# A nanobody against a transglycosylase SLT domain protein

An arginine on one of the target's strands offers a binder both a positive charge and a stretch of backbone for hydrogen bonding. Nearby lie valines and a hydrophobic patch formed by helices and loops. The target is a transglycosylase SLT domain-containing protein from Spartinivicinus marinus, possibly just one domain of it.

Target sequence: MATPCHAEDIPGAYLQVAKKVGVPASVLYAIANQESRWKVPVKHVNVSRPWPWTLNVRGESRRFHTRQAAYQNLLNELKNDPNCSCDVGIMQVNWRWHKYRFRSAWDALDPMKNLVAGATYLKEMHDTTGDWQQAVKKYHSPGKTPKQLKNAAIYLKGFKQQWKKLY

Starting nanobody: QVQLQESGGGLVQPGGSLRLSCAASGRTFSRYDASWFRQAPGKEREFVAVAFWIGGSTFYADSVQGRFTVSRDDAKNTVYLQMNSLKPEDTAVYYCAIGNFGPGEESYDYWGQGTQVTVSS

Structure prediction before any mutation:
Amino acid sequence: MATPCHAEDIPGAYLQVAKKVGVPASVLYAIANQESRWKVPVKHVNVSRPWPWTLNVRGESRRFHTRQAAYQNLLNELKNDPNCSCDVGIMQVNWRWHKYRFRSAWDALDPMKNLVAGATYLKEMHDTTGDWQQAVKKYHSPGKTPKQLKNAAIYLKGFKQQWKKLY
Amino acid sequence: QVQLQESGGGLVQPGGSLRLSCAASGRTFSRYDASWFRQAPGKEREFVAVAFWIGGSTFYADSVQGRFTVSRDDAKNTVYLQMNSLKPEDTAVYYCAIGNFGPGEESYDYWGQGTQVTVSS
């Protein structure tokens, strides 16, 4: 069924990283859109894309026009809690559990480094599950409590909406 | 690996025109935004123009709007900057860049080496 009449093409950076890490590019790009999609804040340009200057702190989504602004906000949170459960960047990589993947908070905001980190984590979830939809669920909510499983199912539904746009 | 090479810079009198080219090798422009930046001596590198890879959209810095035109030829793997009505303040090294995370300078992954444009009597 052709519902969408026009499928979105996958940007080159996502094709590159997906090939390098060994994940499907459509899955990677759909996660990025689920995590950080934003209309580019540029007058008279109607472009939406995963946005690198994005944080989520205790459930609060925060968007910034610049890397420096996002970085300063993240540093302020890390001053109060060095192991902040803060989702960082284009792939919303959680700092508490994944900071070891980066040299610094500044590096965590680098779009390519963040994308590689998220893709690598997705690959790891697939290595343990053998299934890309299960890997997507675990990417967001790896726990096994009823609430965590419900959250994972909600996330997968949103992911599928993004994924459908690529066909 | 993507390598970008700008060309077409030079010396021109005020009011004149130049056309810059940026050719890519190793990877195509077709799935990347293509942008021009410039840096005058002693100043920060600043955005000039972008040709988004999808939808045909372009966007220009206020200082060049109406005078400069960015375009792309994906078949030739080349992006262009047509610069008309040049002013001395347009004097700078012009860089091309490609990426998918912009339009900010911190969001581009591949940069050319630059080409000098000098607008002087």

All structures and binding effects here are computed, and however reasonable they look, none has been measured. Residues are numbered sequentially along each chain, not by an antibody scheme.

The arginine is R49, and the binder's CDR1, CDR2 and CDR3 loops all reach it. Each trial mutates the best design so far, called the template, and is compared with it.

## Trial 1: S to G at position 107

The binder's S107, in CDR3, only grazes the target's W53 and P111. With glycine, the modelled interface improves, and the mutation enters the template. G107 still brushes the target's W53. The contacts do not explain the gain, though glycine's backbone freedom may help the loop settle.

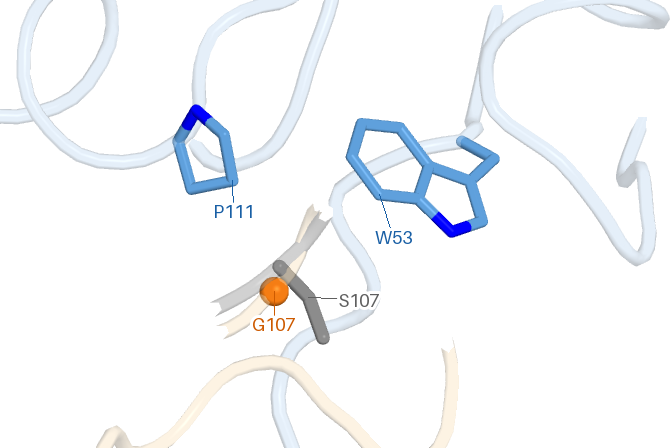
S to G at position 107 near the target's W53 and P111, with the old side chain gray, the new one orange and target residues blue. These views use one predicted model apiece and draw its polar contacts as dashes; only those that persist from model to model count as bonds in the text.

## Trial 2: D to W at position 33, W to F at position 53

In the binder, D33 forms a salt bridge with target R49, while W53 lies against target E8, D9, I10 and P11. The modelled interaction gets much weaker, and no reliable pose emerges. Tryptophan cannot form the salt bridge and phenylalanine offers a smaller ring, so either could be responsible.

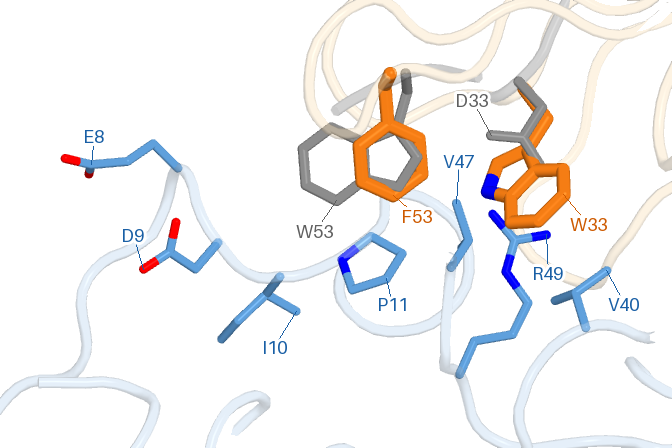
D to W at position 33 and W to F at position 53, overlaid on the earlier pose, with target E8 to P11 and R49.

## Trial 3: G to N at position 102

The binder's G102 lightly touches target R49 and W51. Asparagine makes the modelled interface deteriorate sharply, leaving the pose uncertain. There may be no room for a side chain here, or the loop may need a backbone shape that glycine adopts most easily.

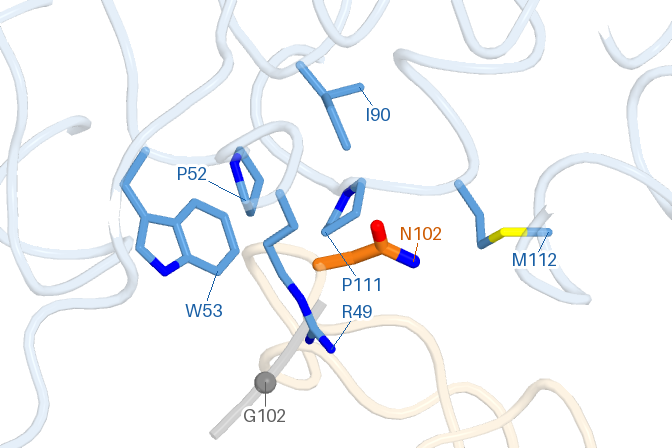
G to N at position 102, overlaid on the earlier pose, with target R49, P52 and W53.

## Trial 4: R to Y at position 31, Y to D at position 110

The binder's R31 hydrogen-bonds to the backbone of target A7, E8, I10 and G12 and rests against A7, E8, P11 and L15. Its Y110 hydrogen-bonds to target Q16. The modelled interaction becomes far weaker, with no dependable pose. Both mutations replace hydrogen-bonding side chains, and this trial cannot separate their effects.

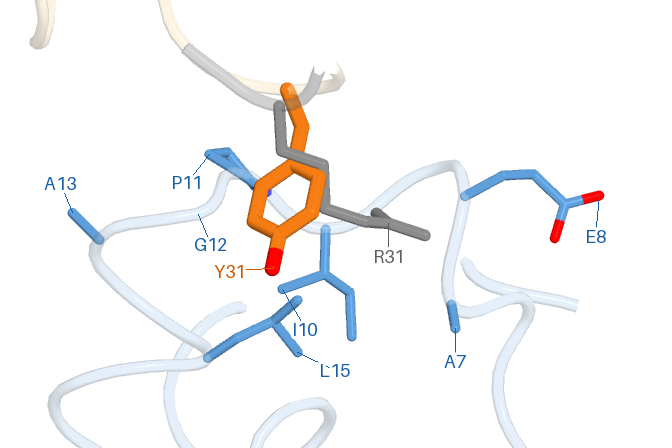
R to Y at position 31, overlaid on the earlier pose, with target A7, E8, I10 and L15.

## Trial 5: F to L at position 101

The binder's F101 sits in the hydrophobic patch, against target A13, Y14, I90, P111 and M112. The modelled interface deteriorates severely. L101 reaches the same residues and L15 too, but the pose shifts: binder R31 leaves target E8 and P11, and binder Y32 loses its hydrogen bond to target G12. The flat ring probably seats the binder in a way that hydrophobicity alone cannot.

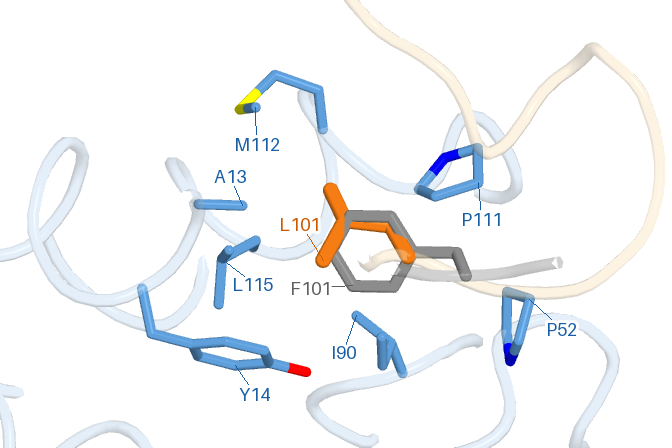
F to L at position 101 among target A13, Y14, I90, P111, M112 and L15's helix neighbourhood.

## Trial 6: R to F at position 31, Y to R at position 110

The binder's R31 bonds to the target backbone between A7 and G12, and its Y110 to target Q16. This pair yields a much weaker modelled interaction and no trustworthy pose. Phenylalanine has no side-chain hydrogen-bond donor, a plausible cause, although arginine at 110 may contribute.

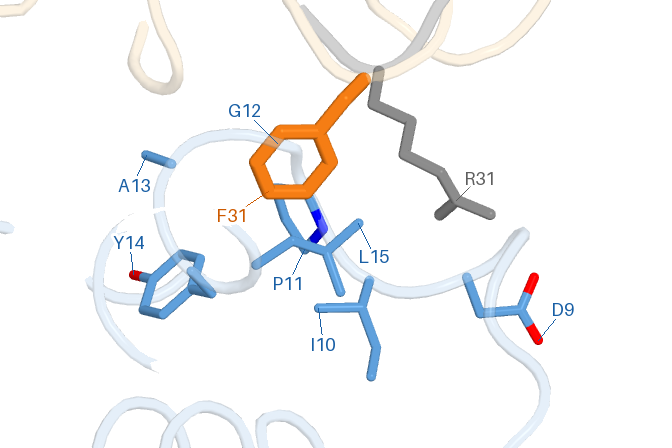
R to F at position 31, overlaid on the earlier pose, with target D9 to L15.

## Trial 7: N to V at position 100, G to W at position 107

The binder's N100 touches target P11 and A13, hydrogen-bonds to the backbone of G12 and A13, and uses its own backbone to bond to R49. Its G107 skims the target's W53. The modelled interface deteriorates greatly, and the binder's placement becomes uncertain. Valine removes the side-chain amide and tryptophan may crowd the loop; neither effect is isolated.

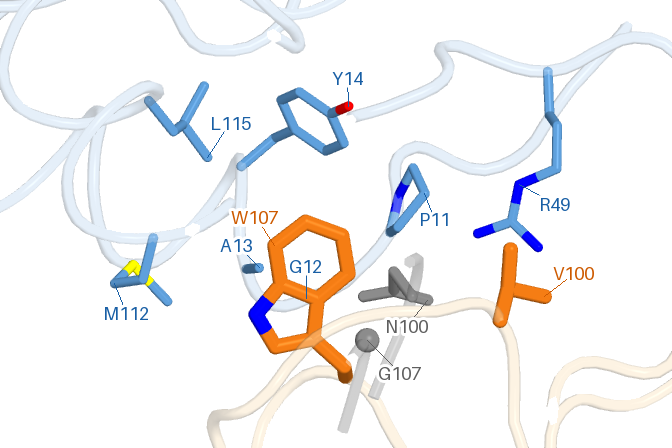
N to V at position 100 and G to W at position 107, with target P11, G12, A13 and R49.

## Trial 8: W to R at position 53

The binder's W53, in CDR2, covers the target from E8 to P11. With arginine, the modelled interaction gets far weaker and no pose is convincing. Although E8 and D9 are acidic, a positive charge apparently cannot replace a broad ring lying over I10 and P11.

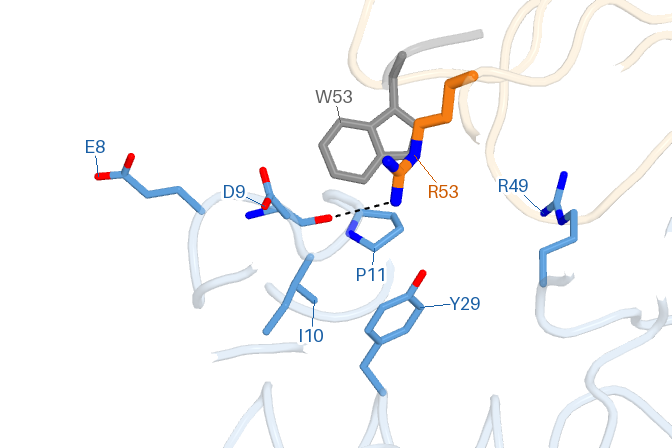
W to R at position 53, with target E8, D9, I10 and P11.

## Trial 9: F to V at position 101

The ring of binder F101 spans target A13, Y14, I90, P111 and M112. A steep deterioration of the modelled interface follows, without a reliable pose. Valine is hydrophobic but short and branched, and probably leaves much of the ring's space empty.

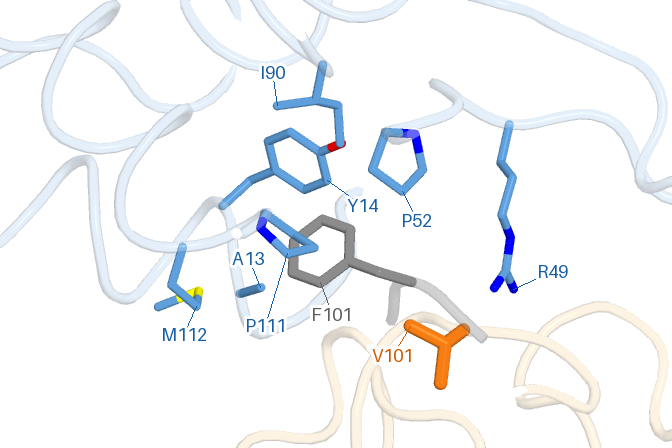
F to V at position 101, overlaid on the earlier pose, with target A13, Y14, I90, P111 and M112.

## Trial 10: D to E at position 33, F to L at position 59

The binder's D33 pairs with target R49, and its F59 leans on target V42 and V45. The modelled interface is essentially unchanged, and the template stays. E33 keeps the salt bridge, L59 retains only V45, and binder F101 picks up target P52. Both mutations preserve the side chain's general character, which may be why the pair is tolerated.

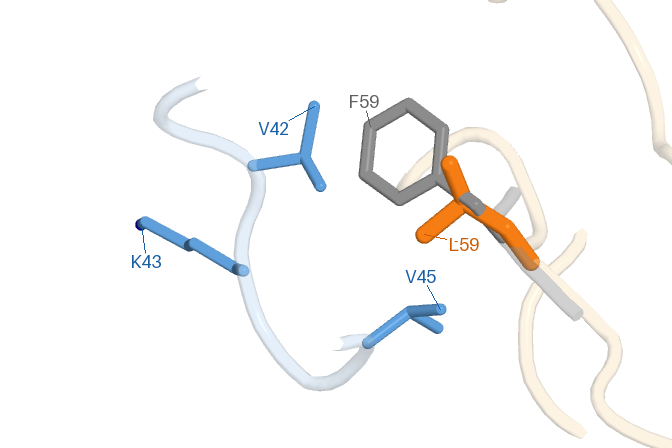
F to L at position 59 beside target V42, K43 and V45.

## Trial 11: R to Y at position 31

Here the binder's R31, bonded to the backbone of target A7, E8, I10 and G12, changes alone. The modelled interaction gets much weaker, and the pose is unresolved. This mutation could therefore account for trial 4 by itself. Arginine's flexible reach and spread of donors probably suit the backbone carbonyls in a way that neither aromatic replacement can match.

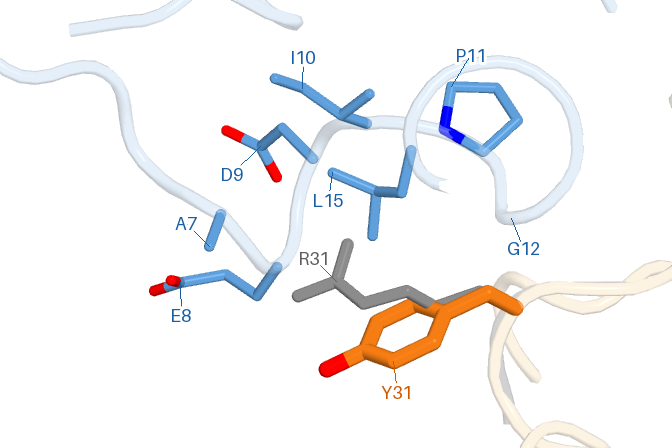
R to Y at position 31, overlaid on the earlier pose, with target A7 to G12.

## Trial 12: W to K at position 53

The binder's W53 rests on target E8, D9, I10 and P11. Lysine leads to a marked deterioration of the modelled interface, with no credible pose. As with arginine, a flexible cation seems a poor substitute for the indole surface.

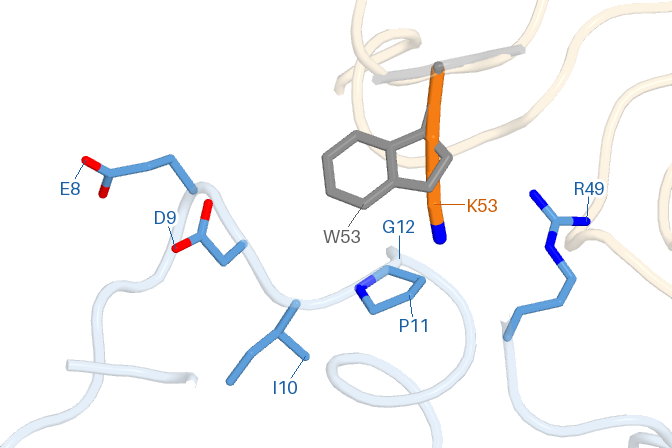
W to K at position 53, overlaid on the earlier pose, with target E8 to P11.

## Trial 13: D to L at position 109

The binder's D109, in CDR3, lies against target M112. The modelled interaction gets stronger, and the template takes up the mutation. L109 touches the same methionine. The likely gain is a better chemical match, since a nonpolar neighbour does little to repay a carboxylate for the water it loses.

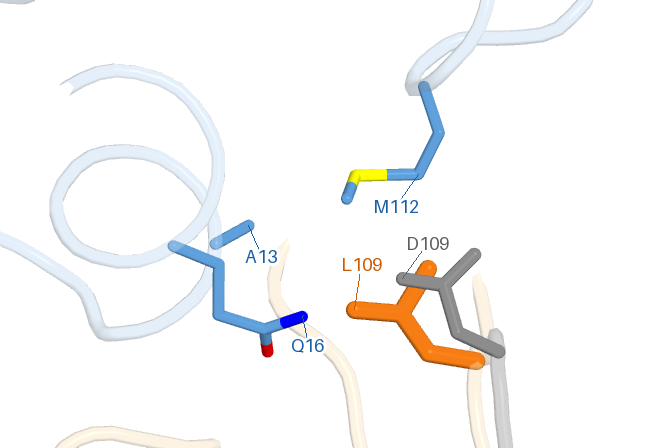
D to L at position 109, with target A13, Q16 and M112.

## Trial 14: R to T at position 27, N to Q at position 100

In the template, R27 touches target Q16, while N100 hydrogen-bonds to the backbone of target G12 and A13. The modelled interface deteriorates heavily. T27 makes no lasting contact, and Q100 keeps P11, A13 and R49 but loses the bonds to G12 and A13.

Elsewhere, binder F52 gains target V40, but binder Y32 loses its bond to Q16 and binder F101 leaves Y14 and M112. The longer amide may be out of register with the target backbone, though the loss of R27 could also matter.

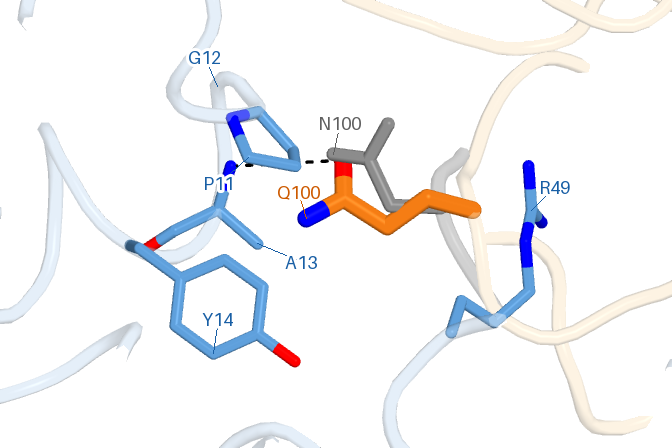
N to Q at position 100, with target P11, G12, A13 and R49.

## Trial 15: I to G at position 54, F to V at position 59

The binder's I54 has no persistent target contact, and its F59 meets target V42 and V45. The modelled interface improves, and both mutations join the template. G54 remains out of contact, while V59 touches V42 and K43.

Binder F52 trades target V45 and R49 for V42, and binder P103 leaves V40. Binder F101 gains target L115, and binder G102 gains a backbone hydrogen bond to R49. Smaller CDR2 residues may let the loops settle differently, but neither mutation can take the credit alone.

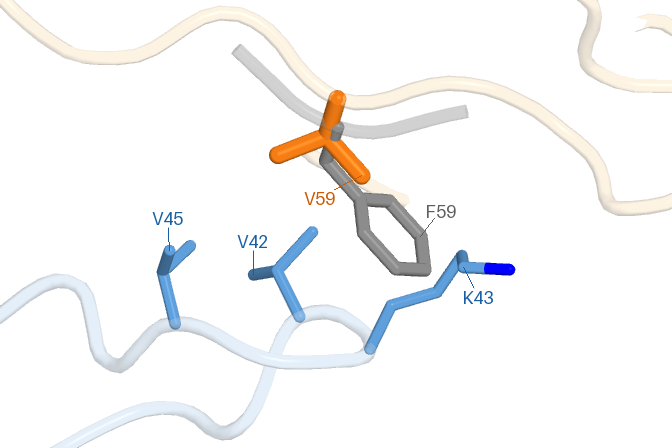
F to V at position 59 beside target V42, K43 and V45.

## Trial 16: F to N at position 101

The template's F101 now touches target A13, Y14, P52, I90, P111, M112 and L115. Asparagine makes the modelled interaction far weaker. N101 keeps only P52 and P111, while binder R27 leaves target Q16 and binder R31 loses its bond to A7 and its packing on E8. A small polar group probably neither fills the patch nor holds CDR1 in position.

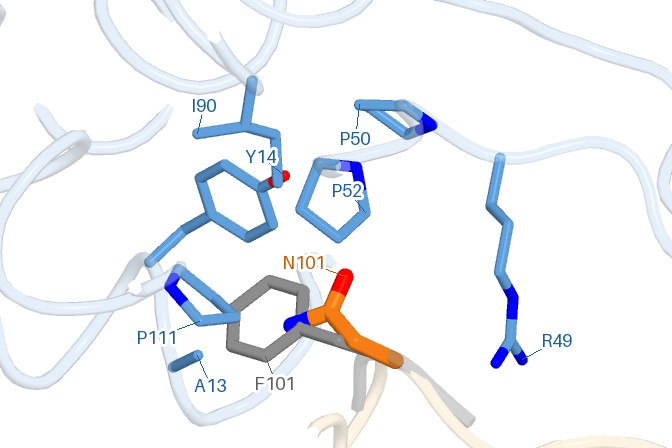
F to N at position 101, with target A13, Y14, P52, I90 and P111.

## Trial 17: Y to T at position 32

The binder's Y32 lies against target G12 and hydrogen-bonds to Q16. The modelled interface deteriorates, though less than in the previous trial. T32 has no stable contact. Binder R31 gains target D9 but loses its bond to A7 and its packing on E8, and binder R27 leaves Q16. Threonine's hydroxyl is probably too close to the backbone to reach where tyrosine's does.

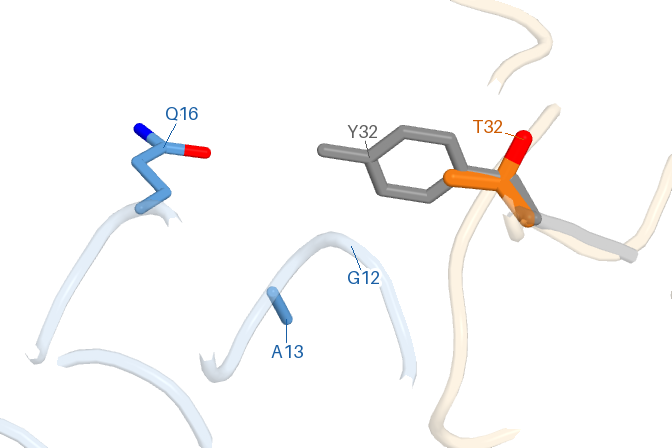
Y to T at position 32, with target G12, A13 and Q16.

## Trial 18: N to L at position 100, G to Y at position 107

The binder's N100 bonds to target G12, A13 and R49, and its G107 just brushes the target's W53. The modelled interaction gets much weaker, and no pose can be trusted. Leucine approximates asparagine's shape without its polarity, and tyrosine adds bulk. As in trial 7, the causes remain entangled.

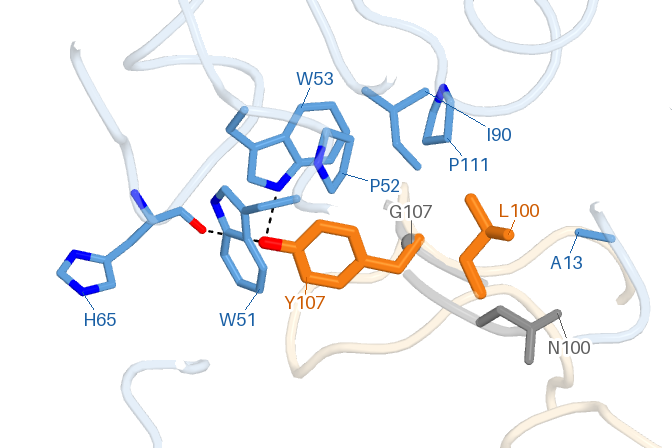
N to L at position 100 and G to Y at position 107, with target A13, W51, P52 and W53.

## The resulting design

The best design is the template from trial 15, carrying I to G at position 54, F to V at position 59, S to G at position 107 and D to L at position 109. Its modelled interaction is far stronger than that of the starting nanobody, and its interface is predicted with confidence.

Final sequence: QVQLQESGGGLVQPGGSLRLSCAASGRTFSRYDASWFRQAPGKEREFVAVAFWGGGSTVYADSVQGRFTVSRDDAKNTVYLQMNSLKPEDTAVYYCAIGNFGPGEEGYLYWGQGTQVTVSS

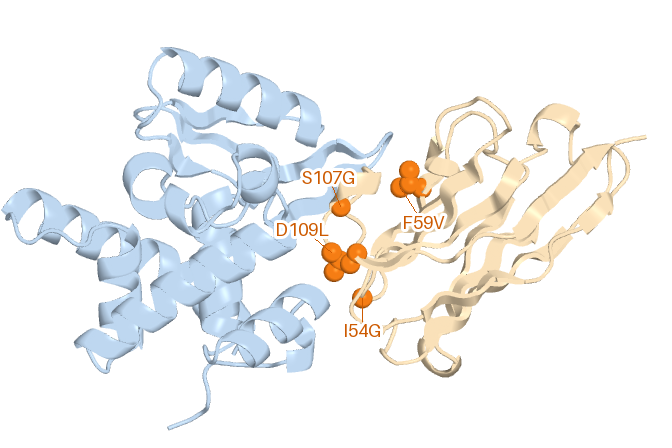
The whole final complex, with the target pale blue, the binder pale orange and the side chains that differ from the start as orange spheres.

## What this target wants from a binder

The predictions favor phenylalanine at binder position 101, in the patch around target Y14, I90, P111 and M112. Along the target segment from A7 to Q16, they favor arginine at 31 for backbone hydrogen bonds, tryptophan at 53 for broad packing and tyrosine at 32 to reach Q16. Asparagine at 100 also appears important, although it is never mutated alone.

At target R49, the models favor glycine at binder position 102 and probably an acid at 33. Around this core they prefer leucine at 109 against target M112, glycine over serine at 107, and glycine at 54 together with valine at 59.

They argue against smaller or polar residues at 101, aromatics at 31, cations at 53, a short side chain at 32 and asparagine at 102. Bulk at 107 is suspect but not tested alone. The predicted gains come from the edges of the interface, with its central side chains left intact.